The target is a DUF4259 domain-containing protein.

Target sequence: MGVWGPGNFDSDTVADGLGELTNRIIGQIAQEFEDESGDSALQPDEWGGEMVPAWLDILIEMVEPPRVGATFPSVATLTDWRDRYLRVWDEYIDELEPEDEYKVERRAVLVSTFERAVALAGRRERD

Starting minibinder sequence: LAALIAAIHEALKAKLKLYNAGKISFSELFDALDGAMAKLEKLKPLPKKEQKKKKAERKAEKSGLGGKKHH

Co-folded model of the target and the binder:
Amino acid sequence: MGVWGPGNFDSDTVADGLGELTNRIIGQIAQEFEDESGDSALQPDEWGGEMVPAWLDILIEMVEPPRVGATFPSVATLTDWRDRYLRVWDEYIDELEPEDEYKVERRAVLVSTFERAVALAGRRERD
Amino acid sequence: LAALIAAIHEALKAKLKLYNAGKISFSELFDALDGAMAKLEKLKPLPKKEQKKKKAERKAEKSGLGGKKHH
């Protein structure tokens, strides 16, 4: 069993387990982008529209400290997911008649989440 | 429903912070994720197109009185 340090992340066992955890979260996100309903699955009042940014936020926190074994989507994948999600959100959000402040603040959170993910993926691809 | 999803999400984030700080084991984090996914699977609604059909049917109710669903 490979161990290279005393830290909680310094073994092959934990590295493999972390990769399994991150792959499961990535799968939860990807299934919403691959849904047979197409872009409708991502609408902000649908399961996928709510779950995608929530899972992505968790994934970022899990992966942001560099740890052996963790997986993360590519920049290309995240850019496509961001562009599709925000397009769908922008097209549909007014159907829900949100308060003006909520609409602005929610969009800022969504953009921030995807941009943090894209930046993290970019760092991982260069390292 | 949304509130319950948010509570599950926040509980996972709290566990992740504890794990990042070295205060819980990887096994505990793994179990927390398994539990959260199991709870979410029970909450997942019908496929979107079935929900959309039902939503459209309710709006287009048979009555000519503006499609109200109940009195």

All structures and binding changes here are computational predictions, not measurements.

## Mutant 1: K44I

Q: How does the K44I mutant bind the target compared with the starting sequence?

A: It is predicted to bind more weakly. Neither lysine nor isoleucine at this helix 2 position gives a reliably placed binder, so contacts cannot explain the drop. The start remains the parent sequence.

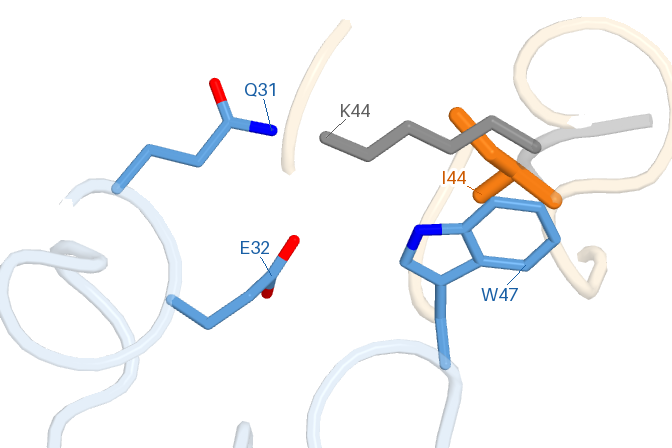
K44I near target Q31, E32 and W47, with the old side chain gray, the new one orange and target residues blue. In every panel, a dashed line is a polar contact in that particular model; the text counts only contacts that most of the models share.

## Mutant 2: F30R

Q: Does F30R improve binding to the target?

A: Yes, predicted binding improves greatly. The binder now settles into a credible position, with R30 on helix 2 against target L21. Removing an awkward aromatic ring may be what helps, though there is no dependable earlier structure to compare. F30R joins the parent sequence.

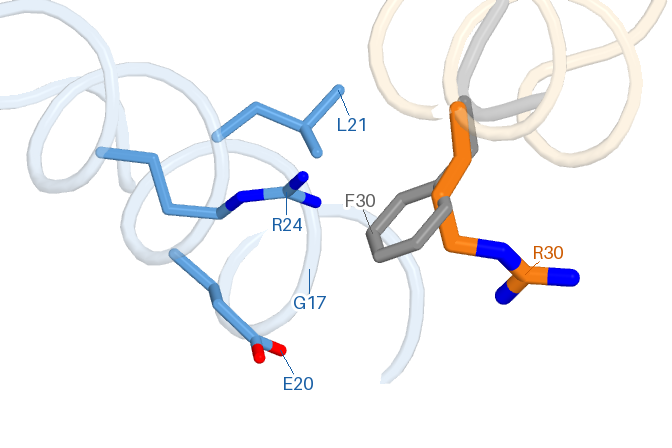
F30R beside target G17, E20, L21 and R24.

## Mutant 3: H9L+L33Q

Q: How does H9L+L33Q change binding?

A: It boosts predicted binding. On helix 1, L9 keeps the histidine's contacts with target M51 and I58 and trades A54 for W55, plausibly suiting this nonpolar patch better. On helix 2, Q33 leaves target W55 but stays against L21 and I25, adding a hydrogen bond to the L21 backbone. Binder K44 also gains a salt bridge to target E32. This mutant alone cannot separate the mutations, and both are carried forward.

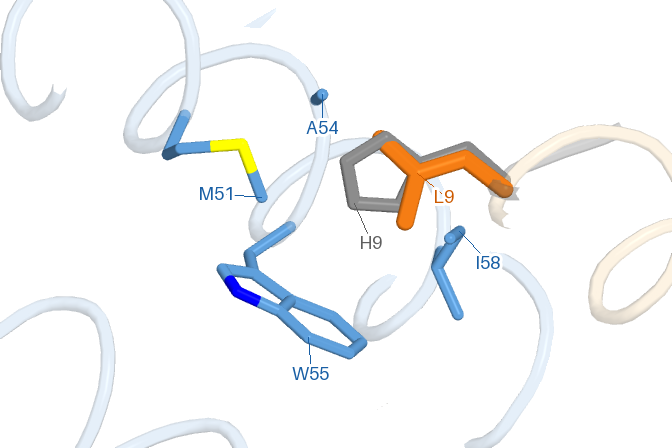
H9L among target M51, A54, W55 and I58.

## Mutant 4: L29F

Q: Would the L29F mutant bind better or worse than the parent sequence?

A: Neither; predicted binding is about the same. The larger helix 2 side chain still meets target L21 and also reaches M62, but binder L9 slips away from target W55 and I58. These changes may cancel out. L29 stays.

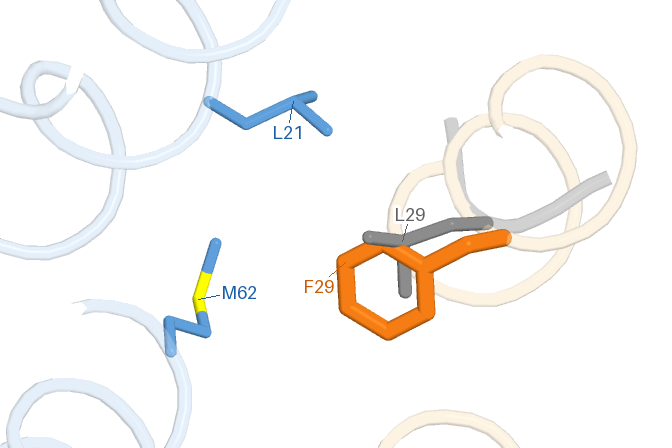
L29F next to target L21 and M62.

## Mutant 5: L16F

Q: True or false: L16F would boost the binder's affinity for the target.

A: False; predicted affinity falls sharply. On helix 1, L16 nestles against target I58, E61 and M62. Phenylalanine keeps only M62 of these, meeting target F9 and R67 instead, while binder K17 and N20 lose their polar links to target E61. The ring seems too bulky for leucine's place, and the mutation is dropped.

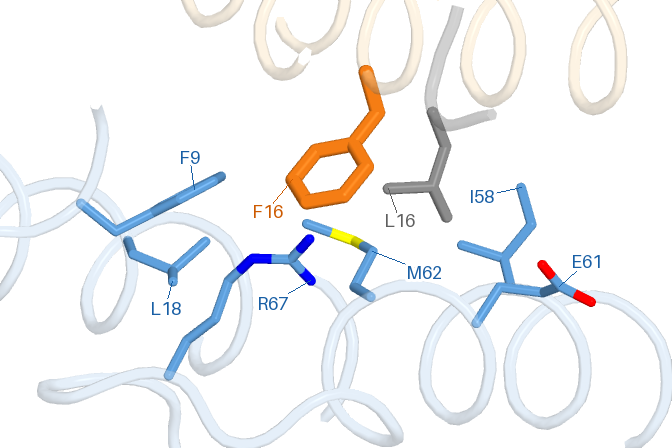
L16F with target F9, L18, I58, E61, M62 and R67.

## Mutant 6: S63T

Q: Does S63T affect how the binder binds the target?

A: It doesn't appear to in the prediction. Neither serine nor threonine makes lasting contact with the target from this spot late in helix 2, so the extra methyl group probably has nothing to act on. S63 stays.

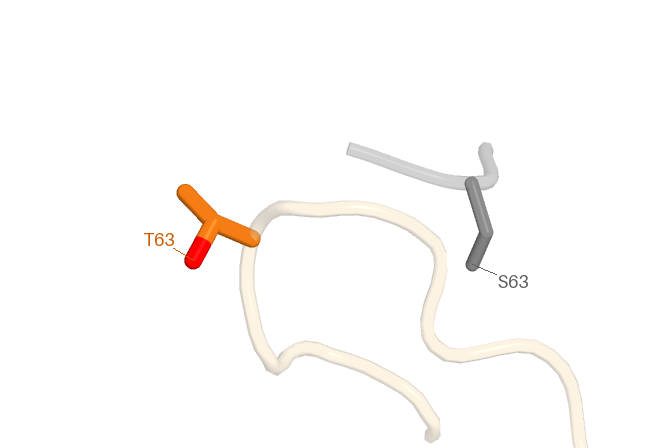
S63T, with the old binder laid onto the new pose and no target residue near enough to draw.

## Mutant 7: Q33L

Q: How does the Q33L mutant bind compared with the parent sequence?

A: It is predicted to bind about equally well. Restoring leucine gives up the hydrogen bond to the backbone of target L21 and regains nonpolar contact with W55, apparently an even trade. This reversal also points to H9L as the main source of mutant 3's gain. The parent sequence keeps Q33.

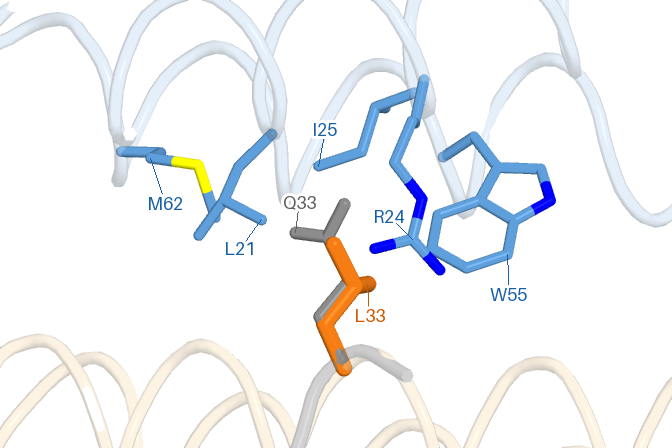
Q33L amid target L21, R24, I25, W55 and M62.

## Mutant 8: L16K

Q: Does L16K improve binding to the target?

A: No, it makes predicted binding far worse, and the binder can no longer be placed reliably. Lysine would bring a charge where leucine covers target I58 and M62. Burying it probably costs more than nearby target E61 can repay. L16 is retained.

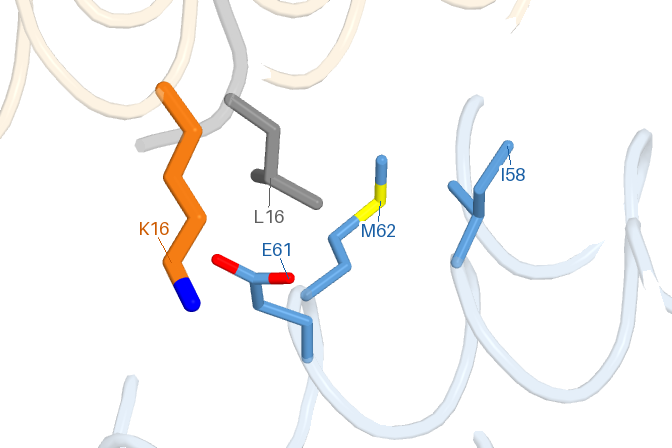
L16K laid onto the earlier design's pose, beside target I58, E61 and M62.

## Mutant 9: K13T+L16M

Q: Briefly, what does K13T+L16M do to binding?

A: It severely erodes predicted binding. On helix 1, K13 forms a salt bridge with target D57, whereas the short, uncharged threonine only grazes I58. Binder M16 keeps leucine's contacts with target I58 and M62 but not E61, which also loses its salt bridge to binder K17. Lost charge pairing is a plausible cause, though neither mutation can be blamed alone. Neither is kept.

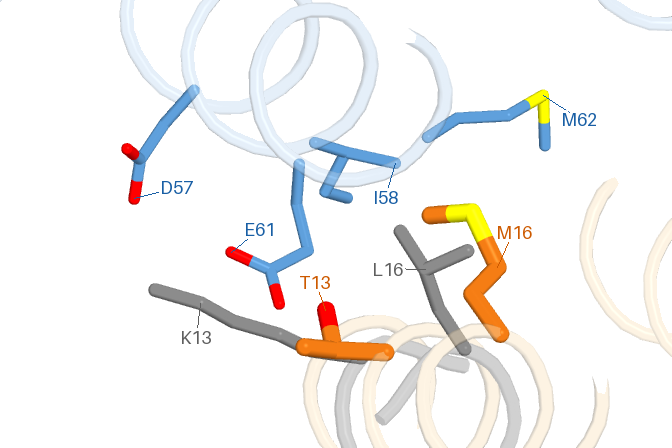
K13T+L16M facing target D57, I58, E61 and M62.

## Mutant 10: D34E+K44V

Q: Would D34E+K44V bind better or worse than the parent sequence?

A: Neither; modelled binding hardly changes. On helix 2, E34 only brushes target R24, with which D34 forms a salt bridge. V44 keeps lysine's contact with target W47 but cannot pair with E32. These salt bridges may contribute little, as is common where water competes for the charges. The parent sequence is unchanged.

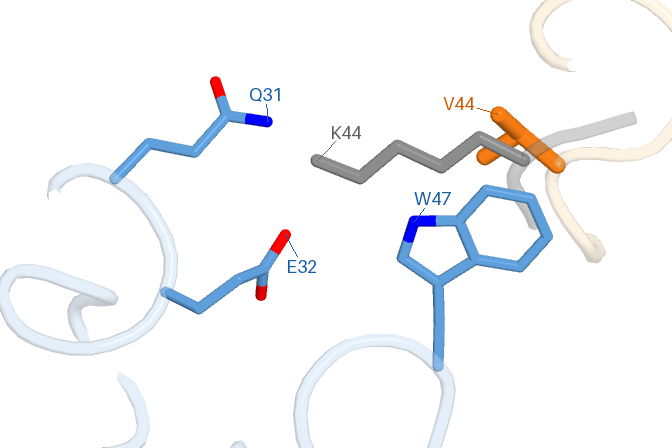
K44V near target Q31, E32 and W47.

## Mutant 11: L40F

Q: True or false: L40F would raise the binder's affinity.

A: False; computed affinity stays level. Either side chain on helix 2 rests against target W47, M51 and W55, while binder L9 shifts from target W55 and I58 to A54 in the mutant. This hydrophobic patch seems to accept a ring without rewarding it. L40 stays.

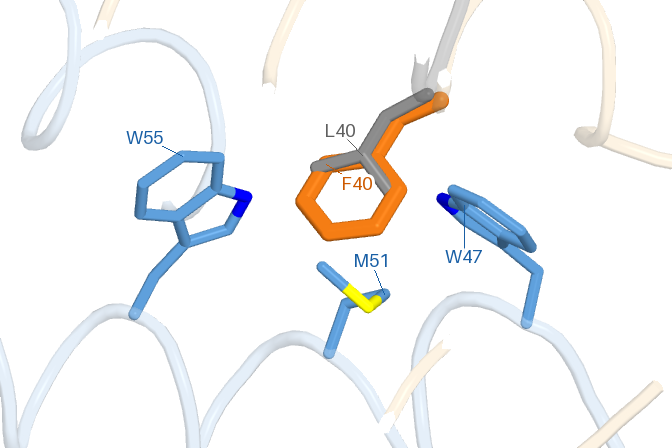
L40F against target W47, M51 and W55.

## Mutant 12: K44W

Q: Does K44W have any effect on binding?

A: It seems to: predicted binding weakens. Tryptophan still touches target W47 but forfeits the salt bridge to E32. Binder P47 and Q51 gain contacts, while binder L40 loses target M51. Since mutant 10 tolerates losing the same bridge, the ring's bulk may be disturbing nearby packing. K44 is retained.

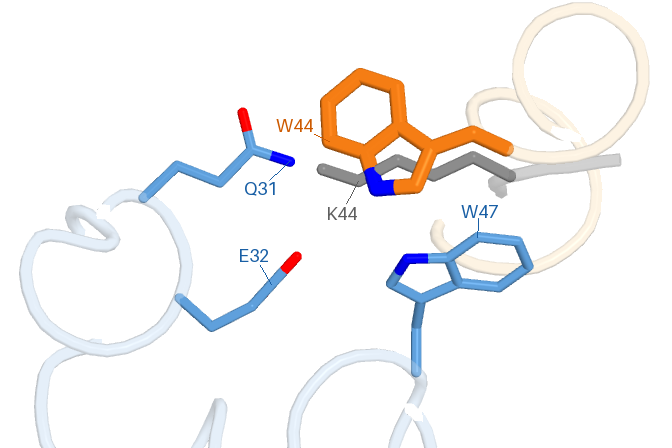
K44W near target Q31, E32 and W47.

## Mutant 13: Q33K

Q: How does the Q33K mutant bind relative to the parent sequence?

A: It is predicted to bind far more weakly, and no trustworthy bound arrangement emerges. Glutamine and leucine both fit against target L21 and I25. Lysine would put a positive charge on that nonpolar surface, close to target R24, which may explain the difference. Q33 stays.

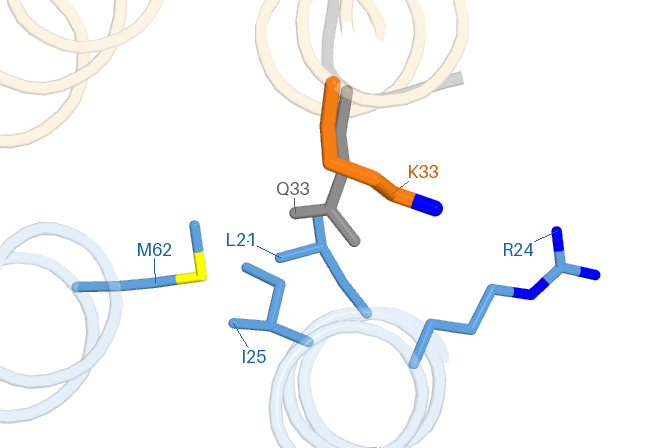
Q33K with target L21, R24, I25 and M62.

## Mutant 14: L9F+R30L

Q: Does L9F+R30L improve binding to the target?

A: No, it is predicted to be roughly neutral. Binder F9 holds on to target M51 and W55 and exchanges I58 for A54. Binder L30 merely skims target L21 and R24, where arginine leans on L21. Unless the mutations offset each other, the gain from F30R may owe more to removing phenylalanine than to adding a charge. Neither mutation is adopted.

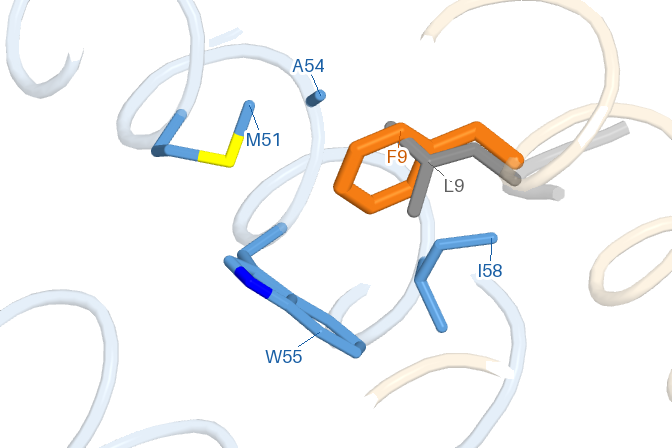
L9F among target M51, A54, W55 and I58.

## Mutant 15: P47F

Q: In short, how does P47F change binding?

A: It greatly boosts predicted binding. Binder P47 has no persistent target contact, whereas F47 lies against target E46, W47 and E50. Farther along helix 2, binder K55 gains a hydrogen bond to target Q43 and salt bridges to D45 and E46. The ring supplies packing surface, and removing a helix-disrupting proline may help align the following turns. P47F joins the parent sequence.

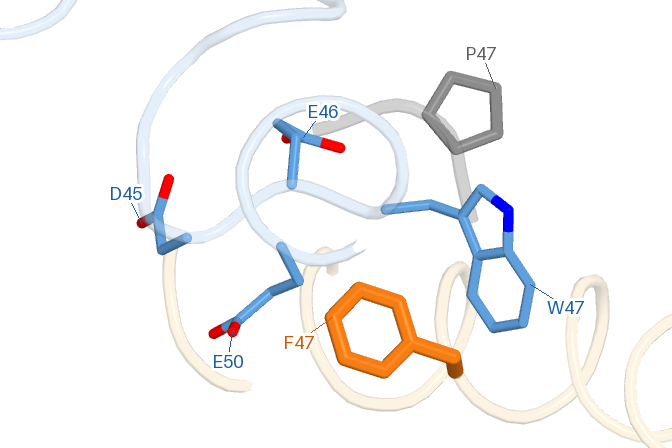
P47F beside target D45, E46, W47 and E50, with the old binder laid onto the new pose.

## Mutant 16: L16V+Q33L

Q: Would L16V+Q33L bind better or worse than the parent sequence?

A: Neither; it is expected to bind about the same. The smaller V16 retains target E61 and M62 but loses I58, which binder L9 and L12 now touch. L33 exchanges glutamine's hydrogen bond for added contact with target R24 and W55. This packing may offset the polar links that binder K17 and N20 lose to target E61 and R67. Neither mutation is carried forward.

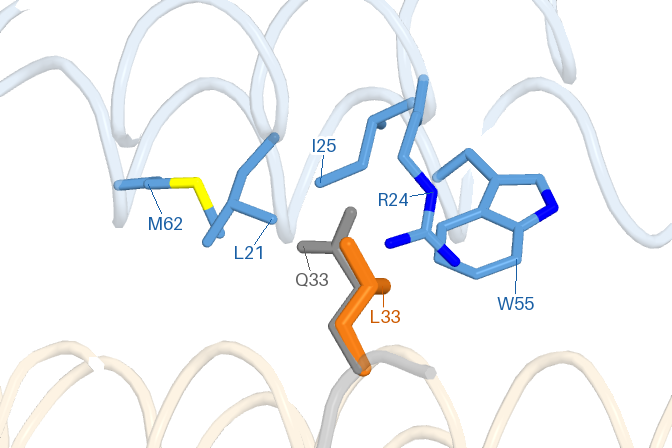
Q33L amid target L21, R24, I25, W55 and M62.

## What the predictions favor

The best design carries H9L+F30R+L33Q+P47F and is predicted to bind far better than the start.

Final sequence: LAALIAAILEALKAKLKLYNAGKISFSELRDAQDGAMAKLEKLKPLFKKEQKKKKAERKAEKSGLGGKKHH

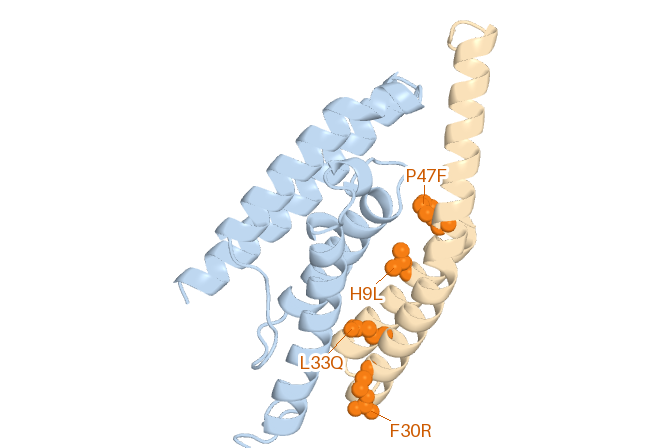
The whole final complex, with the target pale blue, the binder pale orange and the side chains of H9L+F30R+L33Q+P47F as orange spheres.

On helix 1, the predictions favor a hydrophobic residue at binder position 9, against target M51 and W55, and a compact aliphatic one at 16, against target M62. Beside these, binder K13 and K17 pair with target D57 and E61.

On helix 2, they favor arginine over phenylalanine at 30, uncharged glutamine or leucine at 33 against target L21 and I25, and leucine or phenylalanine at 40 against target W47, M51 and W55. Phenylalanine is strongly preferred to proline at 47, where it meets target W47. Beyond it, the binder's basic K55, R58 and K62 pair with the acidic surface formed by target D45, E46 and E95.

The predictions argue against phenylalanine or lysine at binder position 16, the K13T+L16M combination, lysine at 33, and tryptophan at 44, as well as isoleucine at 44 in the starting sequence.